The target is a DivIVA domain-containing protein from Actinomycetes.

Target sequence: MAHTENALFTLLDPEEQGYNRDEVDEFMARARVAYDSGTGMALSEIREASFSMGSGGYDPAEVDGALDRLEDAFAAAERDRYIEQHGEDAWYELLAERAAPLRVRLERPDGKRFREPAHSSALGYRKEQVDELCRELEQYLDGENPMSVDEVRTIIFAGAHGSNGYDEAQVDAFLDRMTEIMASVG

Starting nanobody, numbered sequentially along the chain: QVQLVESGGGLVQPGGSLRLSCAASGSFSRPARMGWYRQAPGEQRESVASMSLLSPPKYADSVKGRFTISRDNAKNTVALQMNSLKPEDTAVYYCHAYIYSGGELLEYWGQGTQVTVSS

All structures and outcomes described here come from a predictive model, and none was measured experimentally.

## Round 1

The predicted verdict on R to E at position 30 is greatly reduced binding. In the starting design, this CDR1 arginine lies against target E88 and Y92 and forms salt bridges with E88 and D89. The variant cannot be placed reliably on the target. Glutamate would bring a negative charge up to an acidic patch, so repulsion is a likely cause. The starting design remains the parent.

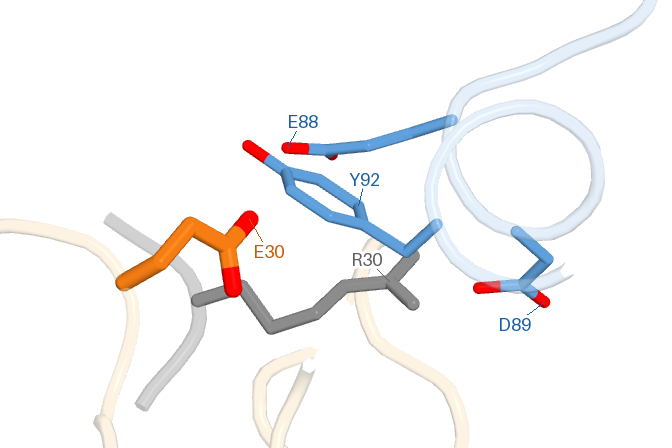
R to E at position 30 beside target E88, D89 and Y92, with the old side chain gray, the new one orange and target residues blue. Throughout, dashed lines are the polar contacts of just the one model drawn; the text goes by what most predictions agree on, which may be fewer bonds.

## Round 2

Once L to K at position 105 is introduced, the nanobody is predicted to bind neither more tightly nor more weakly. The CDR3 leucine rests on target P146, whereas lysine only grazes target E144 and forms no salt bridge. Binder Y100 now packs against P146 and hydrogen-bonds to the backbone of target G143, which may offset the lost leucine contact. The mutation is not kept.

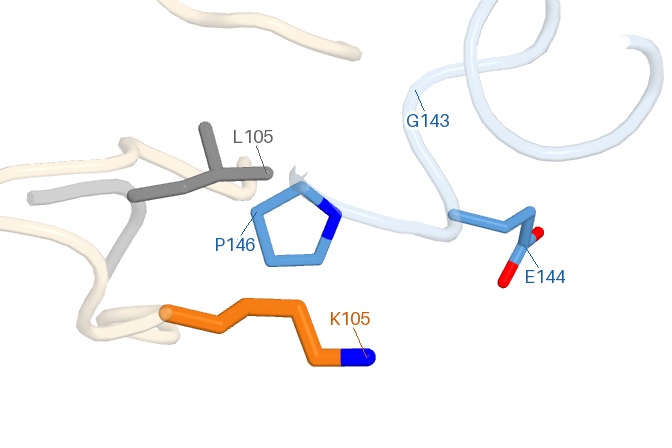
L to K at position 105, with target G143, E144 and P146.

## Round 3

In terms of predicted binding, L to P at position 53 with Y to D at position 98 is a large step backward from the parent. L53 in CDR2 normally lies against target Y92, and Y98 in CDR3 against target E144. No dependable binding mode emerges for the variant. Proline could distort CDR2, and aspartate could repel E144, but their effects cannot be separated. Both mutations are dropped.

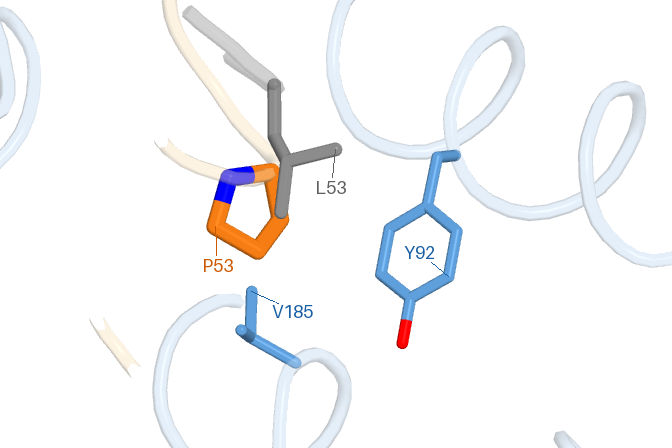
L to P at position 53, with target Y92 and V185.

## Round 4

For the variant with R to S at position 30, modelled binding persists essentially unchanged. Serine gives up the arginine's salt bridges and only brushes target E88. In the binder framework, N73 gains a backbone hydrogen bond to target D89, while D72 comes close to that same negative charge. The salt bridges therefore seem dispensable, which suggests that round 1 suffered more from the added acid than from the missing arginine. The parent is retained.

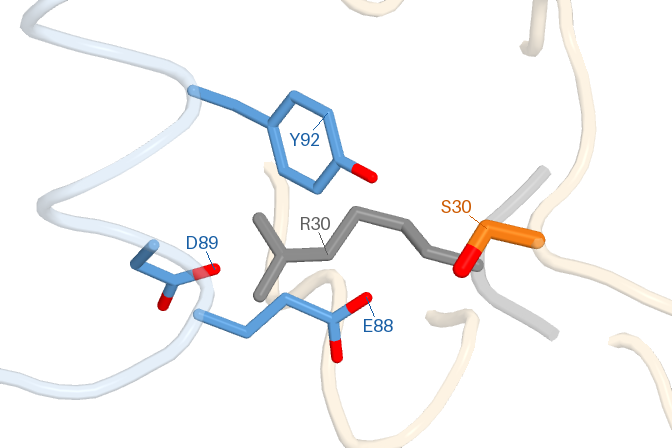
R to S at position 30, with target E88, D89 and Y92.

## Round 5

The computed verdict on A to S at position 32 with S to Q at position 55 is sharply reduced binding. In the parent, A32 makes only slight contact with target G143, while S55 hydrogen-bonds to target R103 and the backbone of target L141. The variant's position on the target is uncertain. Glutamine may be too long to reproduce the serine's bonds, although this round alone cannot assign the loss to either mutation. Neither is kept.

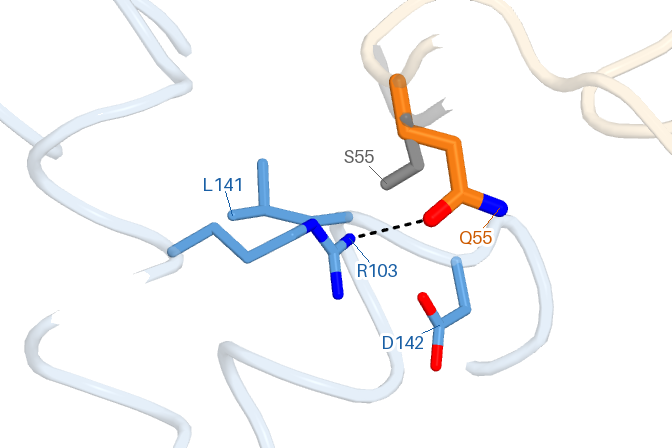
S to Q at position 55, with target R103, L141 and D142.

## Round 6

Once R to L at position 33 and L to V at position 53 are introduced, the nanobody is predicted to become a much weaker binder. The parent's R33 lies along target G143 and E144, forming a salt bridge with the latter, and its L53 meets target Y92. The model finds no convincing arrangement for the variant. Leucine cannot pair with an acid and the shorter valine may not reach Y92, so either could contribute. The pair is discarded.

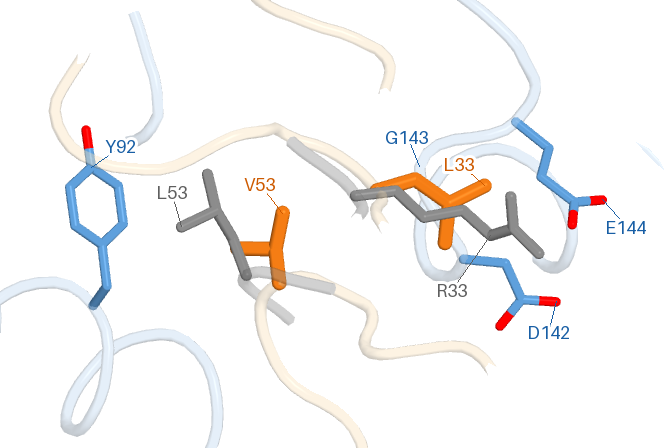
R to L at position 33 and L to V at position 53, overlaid on the parent's pose, with target Y92, D142, G143 and E144.

## Round 7

In terms of expected binding, L to Q at position 54 is a major step backward. This CDR2 leucine sits in a hydrophobic pocket formed by target L95, L141 and V185. With glutamine, the nanobody has no well-defined placement. Burying a polar amide among nonpolar side chains is probably costly, because it gives up water without finding hydrogen-bond partners. Leucine stays.

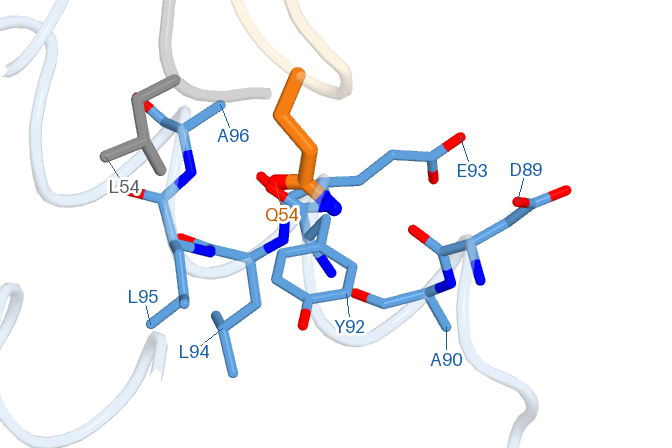
L to Q at position 54, overlaid on the parent's pose, with target residues D89, A90 and Y92 through A96.

## Round 8

For the variant with R to F at position 30 and P to D at position 56, predicted binding deteriorates severely. The mutations remove the arginine facing target E88 and D89 and a CDR2 proline at the edge of target R103, and no reliable complex results. Since serine was tolerated at position 30, loss of arginine alone is an unlikely cause. The phenylalanine may fit poorly, or the loop may need its rigid proline. The parent stands.

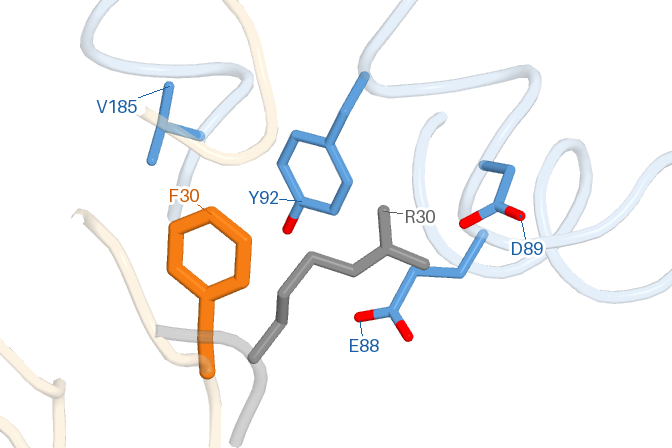
R to F at position 30, overlaid on the parent's pose, with target E88, D89, Y92 and V185.

## Round 9

The modelled verdict on L to A at position 54 with S to Y at position 55 is much reduced binding. The variant cannot be positioned with confidence. Alanine would leave largely empty the pocket that leucine fills among target L95, L141 and V185. Tyrosine would put a bulky ring where serine bonds to target R103 and the L141 backbone. Either could explain the result, and both are rejected.

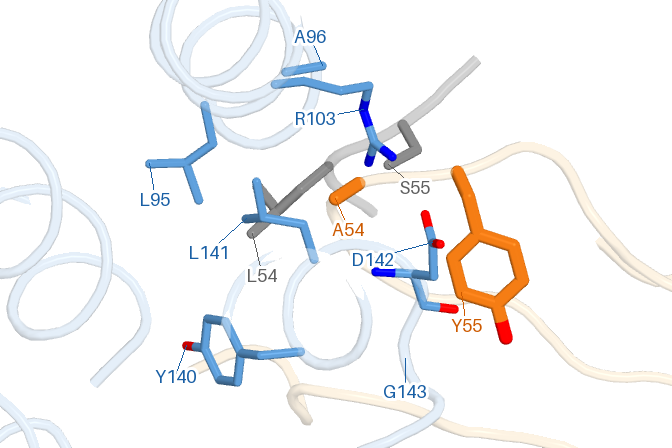
L to A at position 54 and S to Y at position 55, with target residues including L95, R103, Y140 and L141.

## Round 10

Once R to Y at position 30 and A to S at position 32 are introduced, the nanobody becomes a tighter binder in the prediction. Y30 gives up the arginine's contacts with target E88, D89 and Y92 and lightly touches target V185. S32 packs against target G143 and hydrogen-bonds to its backbone, which the alanine side chain could not do. Binder L54 adds contact with target Y140, and framework D72 and N73 approach target D89 as in round 4.

The serine's new bond is a plausible source of the gain, but neither mutation is isolated. Its acceptance here also points to Q55 as the likelier problem in round 5. This variant becomes the parent.

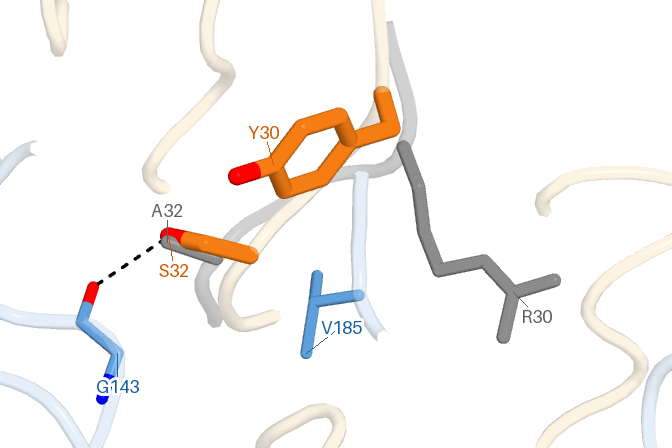
R to Y at position 30 and A to S at position 32, with the old binder overlaid on the new pose beside target G143 and V185.

## Round 11

In terms of predicted binding, L to V at position 54 is a step backward from the new parent. Leucine here reaches target L95, Y140, L141, I181 and V185, while valine retains only L95 and L141. Binder N73 gains contact with target Y92, apparently without making up the difference. The pocket seems to require length as well as hydrophobicity, and leucine is retained.

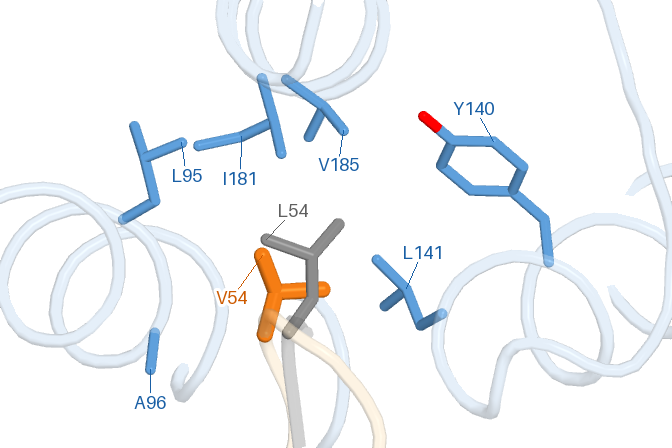
L to V at position 54, with target L95, A96, Y140, L141, I181 and V185.

## Round 12

For the variant with S to G at position 52, computed binding improves. The CDR2 serine hydrogen-bonds to the target L141 backbone and lies against target D142, whereas glycine has no persistent contact. Binder S55 also loses its hydrogen bonds, and L54 its contact with target Y140. In exchange, binder R33 bonds to the D142 backbone, the L54 backbone bonds to target R103, and Y30 settles against target V185. Removing the side chain may let the loops reseat, but the contacts do not clearly explain a net gain. The mutation is carried forward.

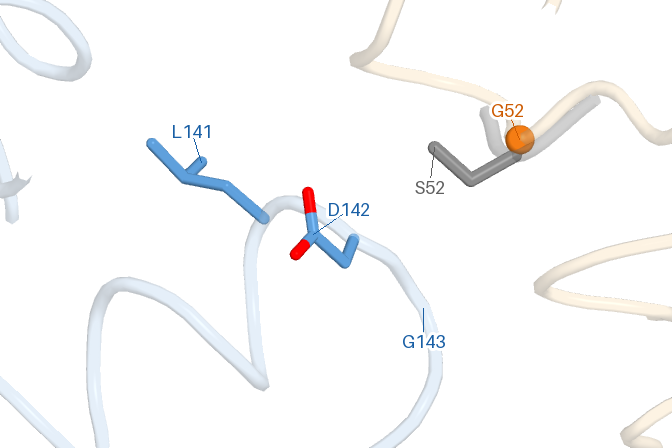
S to G at position 52, with target L141, D142 and G143.

## Round 13

The predicted verdict on P to I at position 31 with G to P at position 52 is improved binding. Neither residue at position 31 makes a lasting contact, while P52 packs against target D142. Binder S55 recovers its bonds to target R103 and the L141 backbone, and L54 again meets target Y140, although binder R33 no longer rests on target G143. Proline may hold CDR2 in a favorable shape, but an indirect effect of I31 on CDR1 cannot be excluded. Both mutations enter the parent.

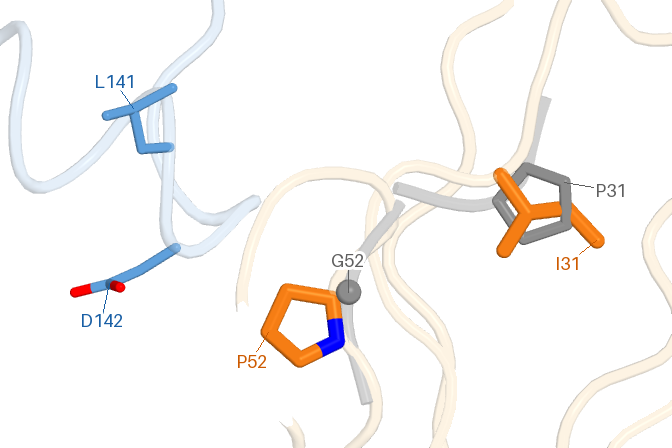
G to P at position 52 and P to I at position 31, with target L141 and D142.

## Round 14

Once S to F at position 55 and Y to W at position 100 are introduced, the nanobody is expected to bind far more weakly. Phenylalanine cannot make the serine's hydrogen bonds to target R103 and L141, and tryptophan enlarges a CDR3 residue that only skims target P146. No credible pose is obtained. Each larger replacement of S55 has accompanied a large loss, suggesting limited room, though always alongside another mutation. The parent is unchanged.

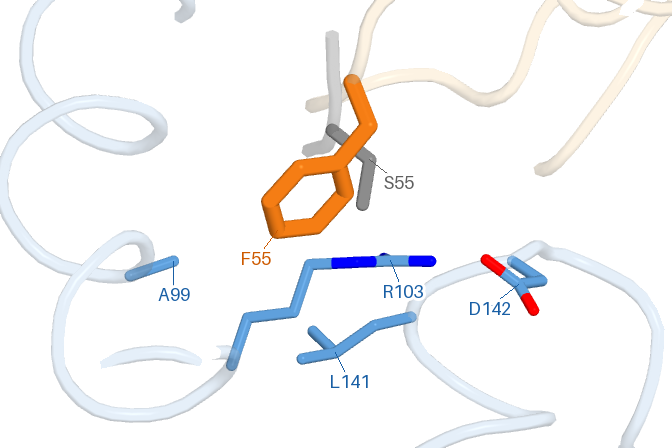
S to F at position 55, with target A99, R103, L141 and D142.

## Round 15

In terms of modelled binding, L to G at position 53 with Y to F at position 98 falls far behind the parent. G53 only brushes target Y92 and A96, where leucine packed against Y92, while F98 lies closer against target E144 than tyrosine did. Binder S32 loses its hold on target G143, and R33 shifts its packing from E144 to G143. New contacts from binder Y30 to Y92 and from S55 to target D142 evidently do not compensate. Lost packing and a looser CDR2 may be responsible, but the mutations are not separated. Neither is adopted.

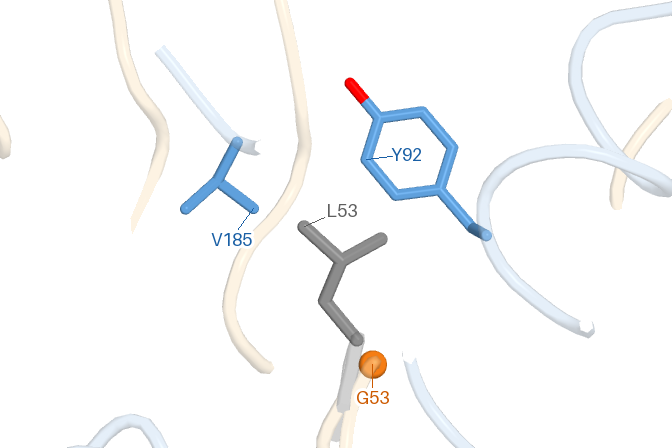
L to G at position 53, with target Y92 and V185.

## Round 16

For the variant with L to R at position 53 and P to W at position 56, predicted binding deteriorates greatly. R53 keeps contact with target Y92 and adds a salt bridge to target D89. Unlike proline, which grazes target R103, W56 spreads over target A100, R103, V104 and E107 and hydrogen-bonds to E107. Binder K58 also pairs with E107, and Y30 meets Y92.

However, binder R33 and S55 lose their bonds to the backbone of target D142 and L141, respectively. This suggests that the added contacts come at the expense of more valuable ones at the center of the site. Both mutations are dropped.

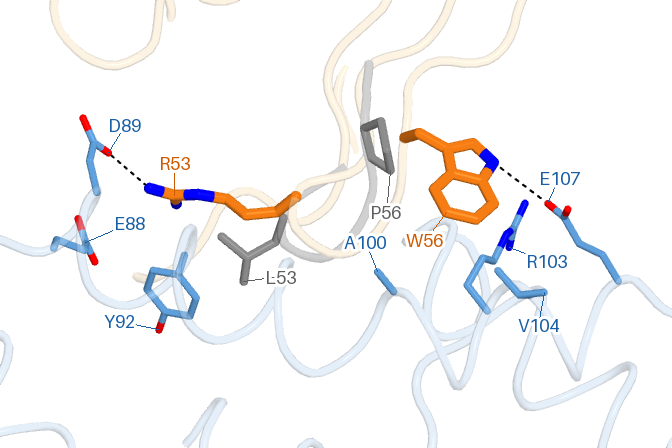
L to R at position 53 and P to W at position 56, with target residues including D89, Y92, R103 and E107.

## Round 17

The computed verdict on R to G at position 33 is greatly reduced binding. Arginine hydrogen-bonds to the target D142 backbone and both packs against and forms a salt bridge with target E144. Glycine merely grazes target G143. Binder Y98 moves against G143, but S32 loses its contacts there and L54 slips from target Y140. This single mutation suggests that R33 both supplies a complementary charge and steadies neighboring contacts. Arginine stays.

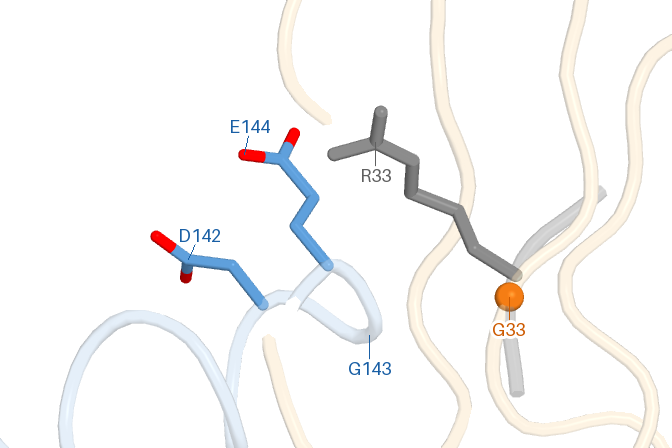
R to G at position 33, with target D142, G143 and E144.

## Round 18

Once S to N at position 32 and L to G at position 54 are introduced, the nanobody is predicted to become a far weaker binder. The variant has no trustworthy placement. Glycine would vacate the pocket lined by target L95, Y140, L141 and V185, and asparagine may not fit where serine bonds to target G143. The earlier losses at position 54 make glycine a likely contributor, though it is not isolated here. The pair is rejected.

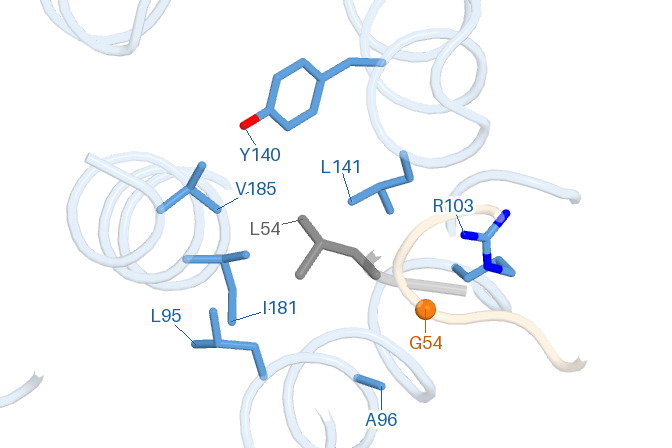
L to G at position 54, with target residues including L95, Y140, L141, I181 and V185.

## Final design

The best design is that of round 13, which carries Y30, I31, S32 and P52. It is predicted to bind far better than the starting nanobody, with moderate confidence in the modelled interface.

Final sequence: QVQLVESGGGLVQPGGSLRLSCAASGSFSYISRMGWYRQAPGEQRESVASMPLLSPPKYADSVKGRFTISRDNAKNTVALQMNSLKPEDTAVYYCHAYIYSGGELLEYWGQGTQVTVSS

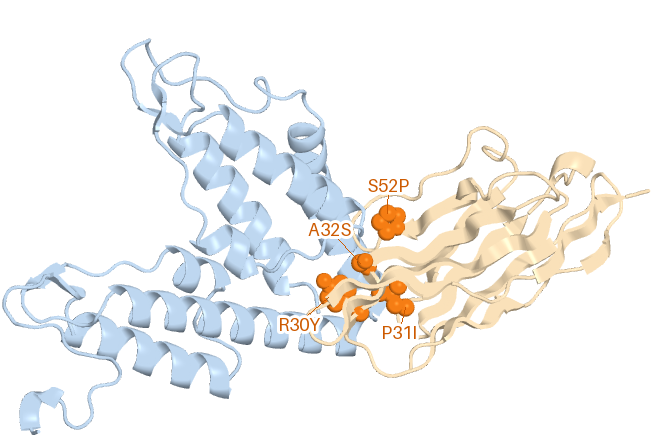
The final complex, with the target pale blue, the binder pale orange and side chains that differ from the start as orange spheres.

The predictions favor a binder that fills the target's hydrophobic pocket and hydrogen-bonds to the exposed backbone from L141 to G143. Binder position 54 suits leucine, which reaches target L95, Y140, L141 and V185. Position 33 suits arginine, which engages target D142 and E144. Small hydroxyl side chains appear to fit positions 32 and 55, bonding to target G143 and to target R103 and L141, respectively. The favored CDR2 also has P52 and K58 against target D142, L53 against target Y92, and proline at position 56, although evidence for these comes from paired mutations or contacts alone. Positions 30 and 105 tolerate some change.

The predictions disfavor an acid at position 30 facing target E88 and D89, a shorter or polar residue at position 54, and removal of R33. Less certainly, they disfavor bulk at position 55 and new peripheral contacts that displace the bonds to the target backbone.